# Shaping a Minibinder Against the OV-16 Antigen

The target is the OV-16 antigen from Araneoidea, and the sequence here may be one domain of it. Its binding site is built mostly from loops and strands, mixing aromatic and aliphatic side chains with lysines and arginines.

Target sequence: MAFELLYWLIFISFSSISALEVQCDLDKFRSSNIVPKIIPTTPQSPLLIEFNRKSVTCGNEMTRTETKNPPTVMDFPAEKQKLYTMIMFDPDALTPQNPNLANFRHWLVENIPGNKVNDGDLVSFYTPPAPPDYSDPHRYIFLIYEQPEKLKDNFDGVKRTNFDVKKFVQDRGLKGPIAGNFFYLKH

The binder is a helical minibinder of 88 residues.

Starting sequence: MSPYEDYKYSEKDFKEMEEYANSIDDPEFRELFLEVVKALKSGKLSPDRAADLLYAIMIVVDALLPSMTKEEKKAFIKAVREVVKKGR

Co-folded model of the target and the binder:
Amino acid sequence: MAFELLYWLIFISFSSISALEVQCDLDKFRSSNIVPKIIPTTPQSPLLIEFNRKSVTCGNEMTRTETKNPPTVMDFPAEKQKLYTMIMFDPDALTPQNPNLANFRHWLVENIPGNKVNDGDLVSFYTPPAPPDYSDPHRYIFLIYEQPEKLKDNFDGVKRTNFDVKKFVQDRGLKGPIAGNFFYLKH
Amino acid sequence: MSPYEDYKYSEKDFKEMEEYANSIDDPEFRELFLEVVKALKSGKLSPDRAADLLYAIMIVVDALLPSMTKEEKKAFIKAVREVVKKGR
Repeated sequence: MAFELLYWLIFISFSSISALEVQCDLDKFRSSNIVPKIIPTTPQSPLLIEFNRKSVTCGNEMTRTETKNPPTVMDFPAEKQKLYTMIMFDPDALTPQNPNLANFRHWLVENIPGNKVNDGDLVSFYTPPAPPDYSDPHRYIFLIYEQPEKLKDNFDGVKRTNFDVKKFVQDRGLKGPIAGNFFYLKH
Repeated sequence: MSPYEDYKYSEKDFKEMEEYANSIDDPEFRELFLEVVKALKSGKLSPDRAADLLYAIMIVVDALLPSMTKEEKKAFIKAVREVVKKGR
């Protein structure tokens, strides 16, 4: 009895701590002025994102050192036989006060099979956050959309600035976002 | 790959970088981008230093190039090449 109780306490504590530490409060998409201004709807679920064991938690601060390489973990509630698009972008380039290059597209992966982001078609390679040192913090937003079918377009990966995320989503019939997360980063 | 070791760009990442470079119309900026990619591949530049240079080149190509003078282009190219030459 005492041993079984201890086992259950350890199991429950581990599960609760992990879920709370990696999940984001999706209401933060509204309070951080992402919804409805930048995207029309809140993500349906949190996107799990870790940079070397540091979790993104919907509006936490990250550093350039922590984000110099792509996330080491990325996961979301995917249907195994469906394809997904992942978009990472900054609506605050070059500054939040004068975002004349917004949105800047930092990463774009299409035709992701299920939850296996690294198995998708890389359209825009991961470009680490590098806001100007004089800028207030920038938001770095990650969204997962469900595709209606396999994408065969060669979306212009050369142009990263002035990325119209709403038009991109609409032109491809993308559904969602089914998952999302974001962080703040200052130089 | 271990999440706790230094991340290196994959072969897929380098292929995309090279495809991006080949889409750059200006031949001097195309070559400049490829020089940085080559330095990253060989380990002459760290991922952080290479990322800063590639990001700067992308901003210039994408937003600034049509309004730059020949002197400004030359100065930018020289500055990037000096960083590449110095390394790490």

All structures and outcomes here are predictions from a modeled interface, not measurements. Each trial alters the running best and is compared with it.

## Helix 3 and the target's loops

Trial 1. Binder D62, in helix 3, forms a salt bridge with target K159 and hydrogen bonds with T161 and the backbone of R160 and T161. What does D62→E do?

Result: The variant ranks far better and becomes the running best. E62 loses the salt bridge but keeps the hydrogen bonds and adds packing against R160, so its extra methylene may let the carboxylate reach the loop more comfortably. Elsewhere, binder L54 and A63 gain contacts with target F125 and L101, respectively, while helix 1 loses or shifts some of its own.

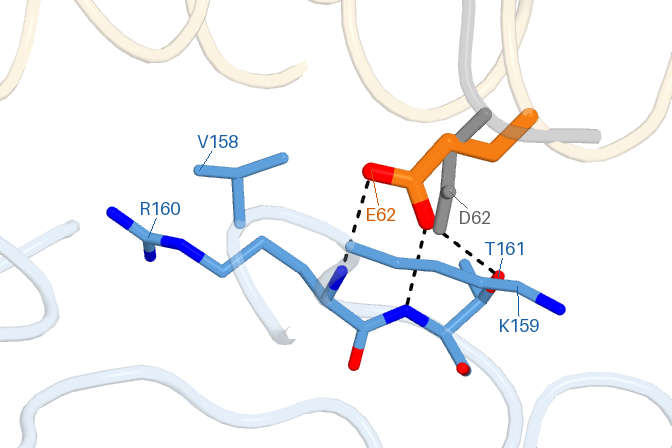
D62→E is shown with the old side chain in gray, the new one in orange, and target V158, K159, R160 and T161 in blue. Throughout, dashed lines are the polar contacts of just the one model drawn; the discussion ignores those that don't recur across predictions.

Trial 2. Binder A51, also in helix 3, rests against target P128. How does A51→Y fare?

Result: It is predicted to be highly damaging. Y51 still touches P128 but gains no other partner, and the space is probably too tight for a ring.

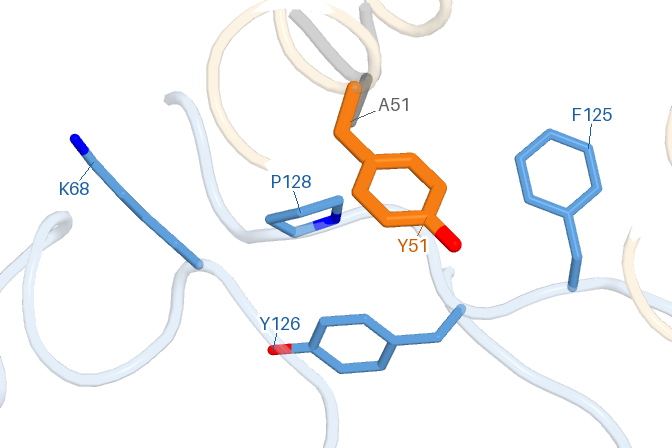
A51→Y appears beside target K68, F125, Y126 and P128.

## Helix 1 and the loop before it

Trial 3. Binder Y9, in the loop, has no lasting target contact, while K12 in helix 1 lies against target L122 and hydrogen bonds to the G120 backbone. What follows from Y9→V/K12→H?

Result: Much weaker binding is predicted, and the complex cannot be modeled reliably. Histidine may be too short to reach G120, but neither change is tested alone, so the blame cannot be assigned.

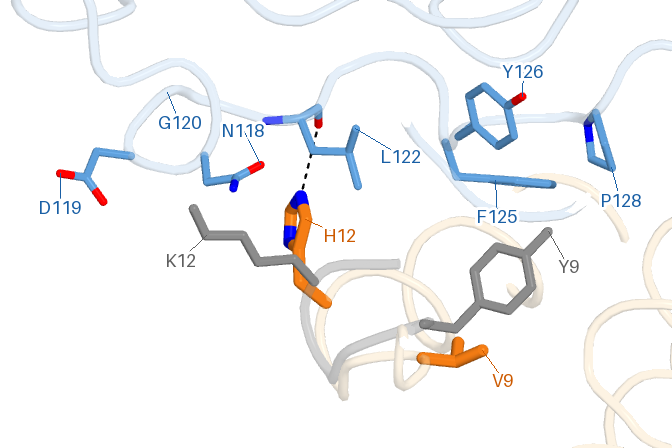
Y9→V/K12→H is drawn with target residues including G120, L122 and Y126.

Trial 4. Binder M17, in helix 1, presses against target F125. What is the effect of M17→D?

Result: This design ranks far worse, with no trustworthy placement on the target. A short, charged side chain is probably a poor substitute for methionine against a nonpolar ring.

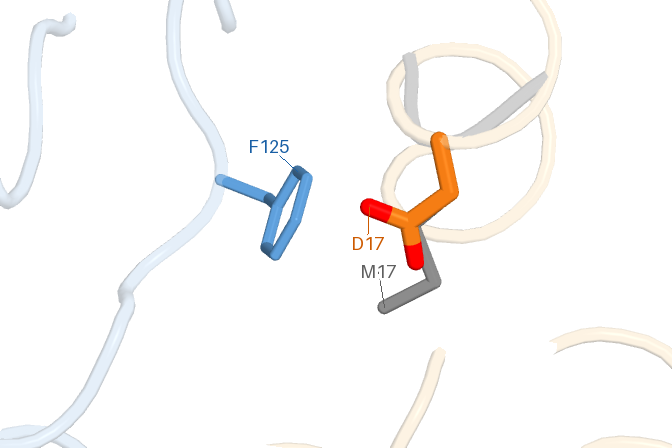
M17→D is shown near target F125, with the variant laid onto the earlier design's pose.

Trial 5. In the running best, E16 of helix 1 touches target V123, S124 and F125. How does E16→V compare?

Result: The change is predicted to be advantageous and is carried forward. V16 sits against target L122 and S124, suggesting that a compact, branched side chain suits this strand better than a long, charged one.

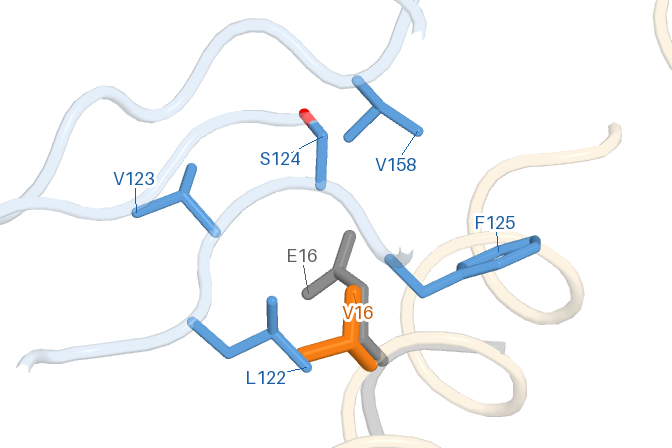
E16→V appears with target L122, V123, S124 and F125.

Trial 6. Binder P3, in the N-terminal loop, contacts target N52. What happens with P3→L?

Result: The ranking hardly moves, and P3 stays. L3 finds no steady partner, so the N52 contact seems to contribute little.

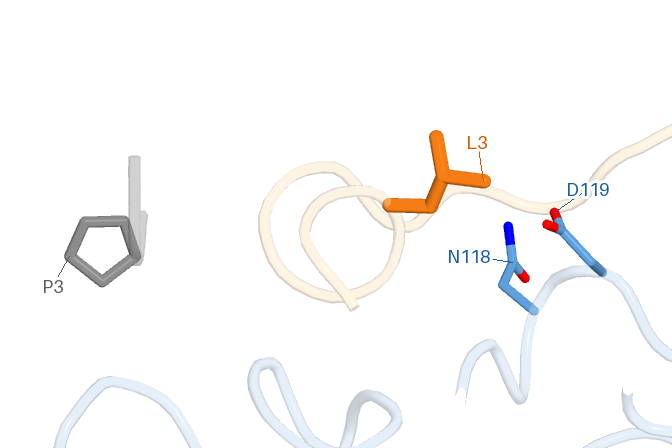
P3→L is shown near target N118 and D119, with the old binder laid onto the new pose.

## Along the face of helix 3

Trial 7. Binder E62 lies against target K159, R160 and T161, hydrogen bonding to the latter two. What does E62→Q do?

Result: It is predicted to destabilize the complex severely, and no dependable binding mode emerges. Glutamine has similar reach but no charge, which suggests that this loop favors a carboxylate to accept its hydrogen bonds.

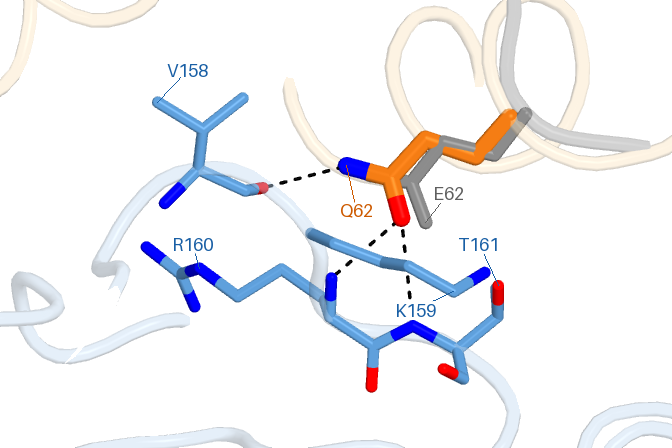
E62→Q is drawn beside target V158, K159, R160 and T161.

Trial 8. Next door, binder A63 touches target L101. How does A63→K fare?

Result: Lysine is predicted to be tolerated but is not kept. K63 retains L101, reaches target T161 and hydrogen bonds to N162, while binder I59 loses contact with target F104. The gains and the loss may cancel.

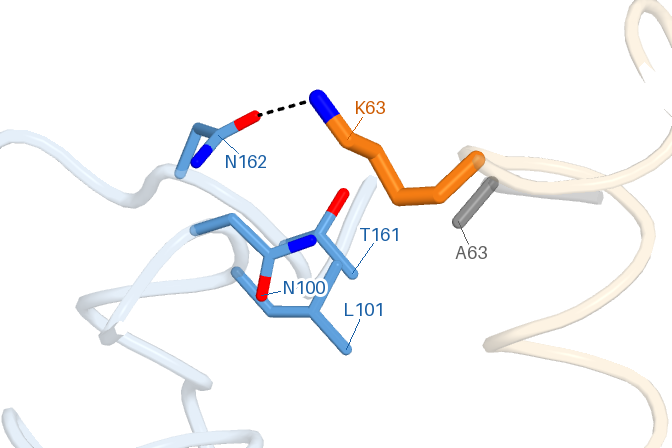
A63→K appears among target N100, L101, T161 and N162.

Trial 9. Binder D52 forms a salt bridge with target R64. What comes of D52→S?

Result: The two designs rank about equally, so D52 remains. S52 hydrogen bonds to R64, and binder Y9 gains a hydrogen bond to the target's Y126 backbone. These may make up for the salt bridge.

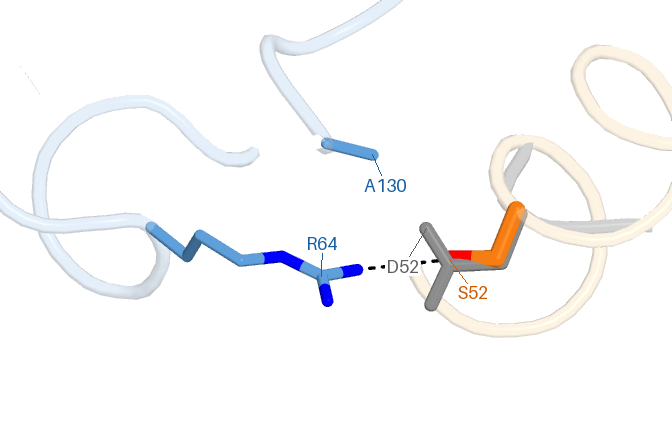
D52→S is shown with target R64 and A130.

Trial 10. Binder Y55 nestles against target F104, T127 and A130. What is the effect of Y55→H?

Result: Predicted binding is essentially unchanged, and Y55 stays. H55 gives up A130 but keeps F104 and T127, so a smaller ring apparently covers enough of this patch.

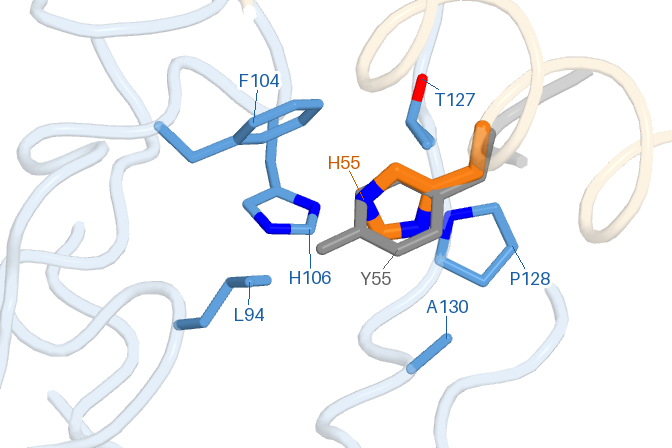
Y55→H is drawn with target residues including F104, T127 and A130.

## The middle of the interface and its rim

Trial 11. Binder D13 in helix 1 only grazes target L122 and F125, while M58 in helix 3 packs against F125 and R160. How does D13→H/M58→Q compare?

Result: The pair is predicted to bind more weakly and is dropped. H13 rests on L122, but Q58 merely brushes the target. Binder K12 loses its hydrogen bond to target G120, and binder L54 and I59 part from target F125 and L101, respectively. Poorer nonpolar packing at position 58 is a plausible cause, though neither change is isolated.

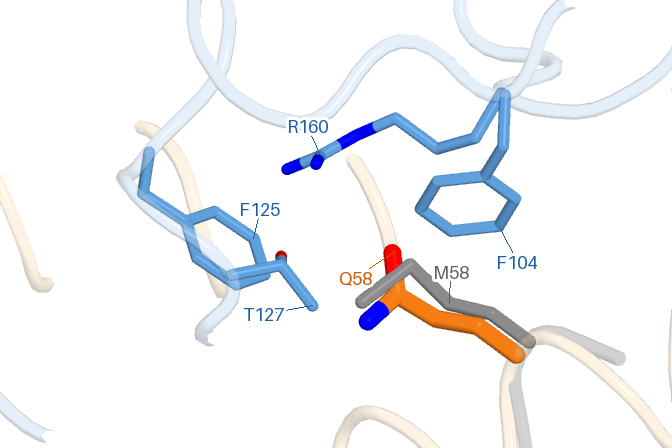
M58→Q appears beside target F104, F125, T127 and R160.

Trial 12. Binder S2, in the N-terminal loop, makes no sustained target contact. What does S2→D do?

Result: It ranks about the same and is not adopted. D2 also lacks a partner, probably lying too far away for its charge to matter.

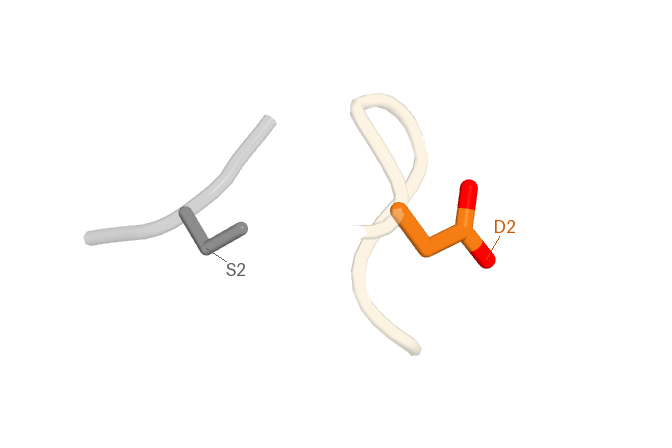
S2→D is shown with the old binder laid onto the new pose and no target residue close enough to draw.

Trial 13. In the same loop, binder E5 just skims target N69. What happens with E5→G?

Result: The change is predicted to be neutral, and E5 stays. G5 has the same faint contact, implying that the glutamate side chain adds little.

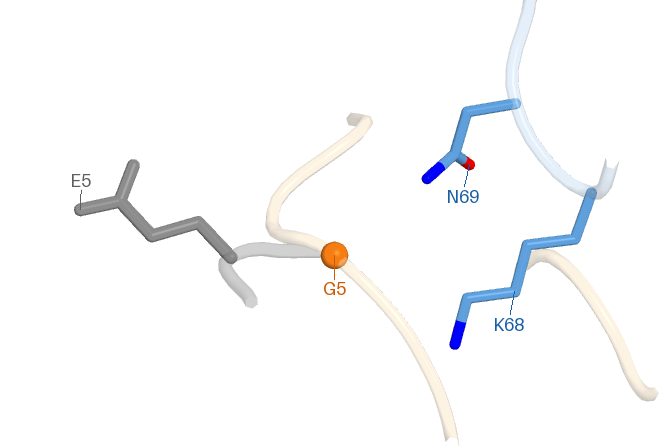
E5→G is drawn near target K68 and N69.

Trial 14. Binder D48, early in helix 3, leans on target K68. How does D48→Y fare?

Result: Tyrosine is predicted to be tolerated, leaving the running best as it is. Y48 keeps K68, touches target P128 and hydrogen bonds to R64. These added contacts do not explain the level ranking.

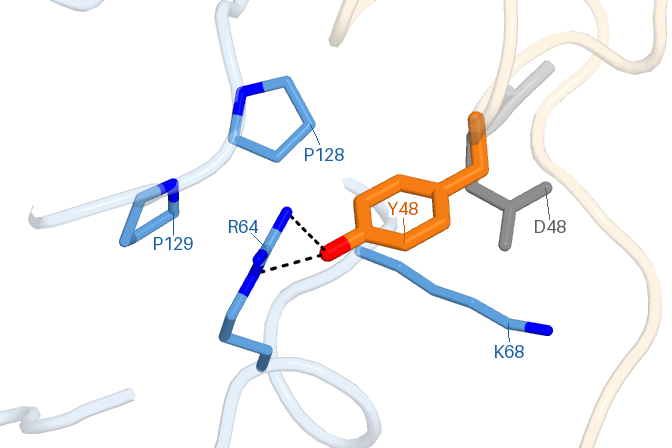
D48→Y appears with target R64, K68, P128 and P129.

Trial 15. Binder V16, in helix 1, lies against target L122 and S124. What follows from V16→T?

Result: The variant ranks roughly level, and V16 is retained. T16 keeps only L122. Threonine is shaped like valine but more polar, so compact shape or lack of charge may matter more here than hydrophobicity.

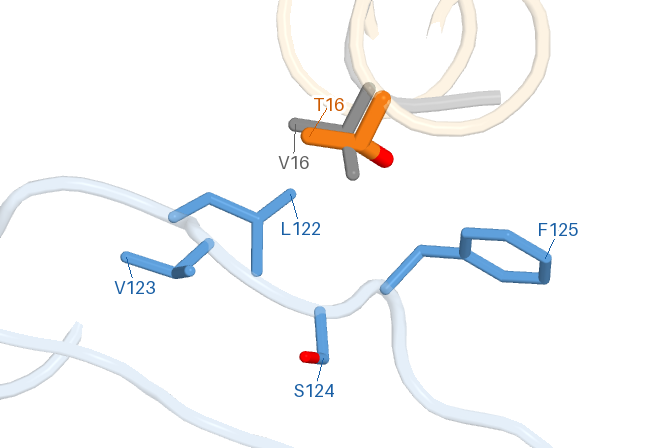
V16→T is shown along target L122, V123, S124 and F125.

Trial 16. In helix 1, binder D13 lightly brushes target L122 and F125, and binder E19 has no regular target partner. What is the effect of D13→E/E19→R?

Result: The pair is predicted to bind more tightly and becomes the running best. E13 packs against target L122 and R19 against target F155, while binder S23 loses contact with target V158. Longer side chains may extend the interface, and arginine often pairs well with aromatic rings, but neither change can be credited alone.

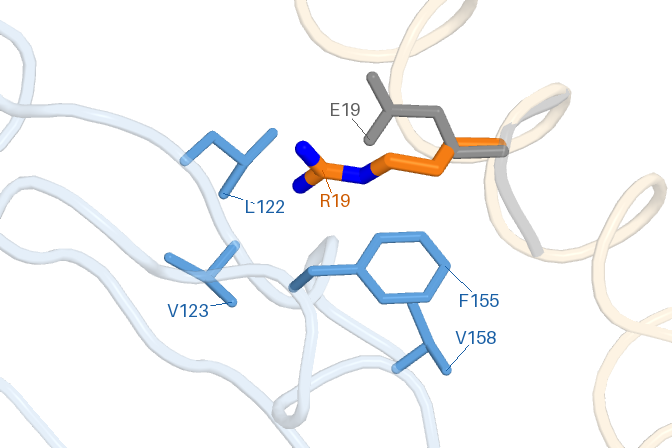
E19→R is drawn with target L122, V123, F155 and V158.

## The whole interface

The overall best design carries D13→E/E16→V/E19→R/D62→E and ranks far better than the start, with a confidently predicted interface.

Final sequence: MSPYEDYKYSEKEFKVMERYANSIDDPEFRELFLEVVKALKSGKLSPDRAADLLYAIMIVVEALLPSMTKEEKKAFIKAVREVVKKGR

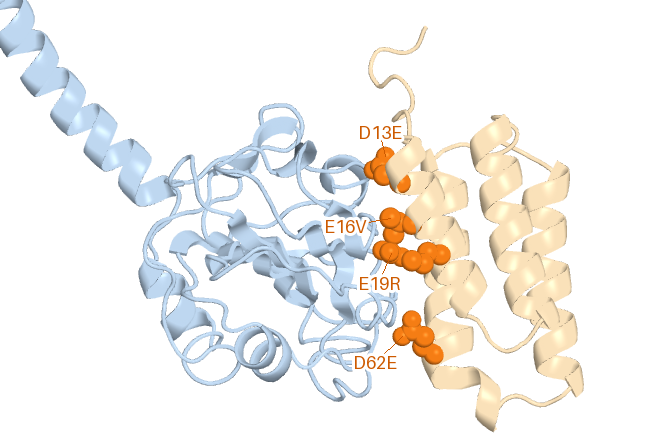
The final complex shows the target in pale blue and the binder in pale orange, with side chains that differ from the start as orange spheres.

The predictions favor glutamate at binder position 62, hydrogen bonding to the target loop at R160 and T161. Both length and charge seem to count, since aspartate and glutamine each rank far worse. They also favor nonpolar cover for target F125, supplied by binder M17 together with F33, L54 and M58, although only M17 is tested alone. Along helix 1, the preference is for compact valine or threonine at 16 and for E13 and R19 as a pair.

Binder positions 2, 3, 5, 48, 52, 55 and 63 accept the substitutions tried, and extra contacts at 48 and 63 bring no predicted gain. The changes to avoid, by these predictions, are a bulky ring at 51 against target P128, an acid at 17 against target F125, loss of the glutamate at 62, and the pairs Y9→V/K12→H and D13→H/M58→Q.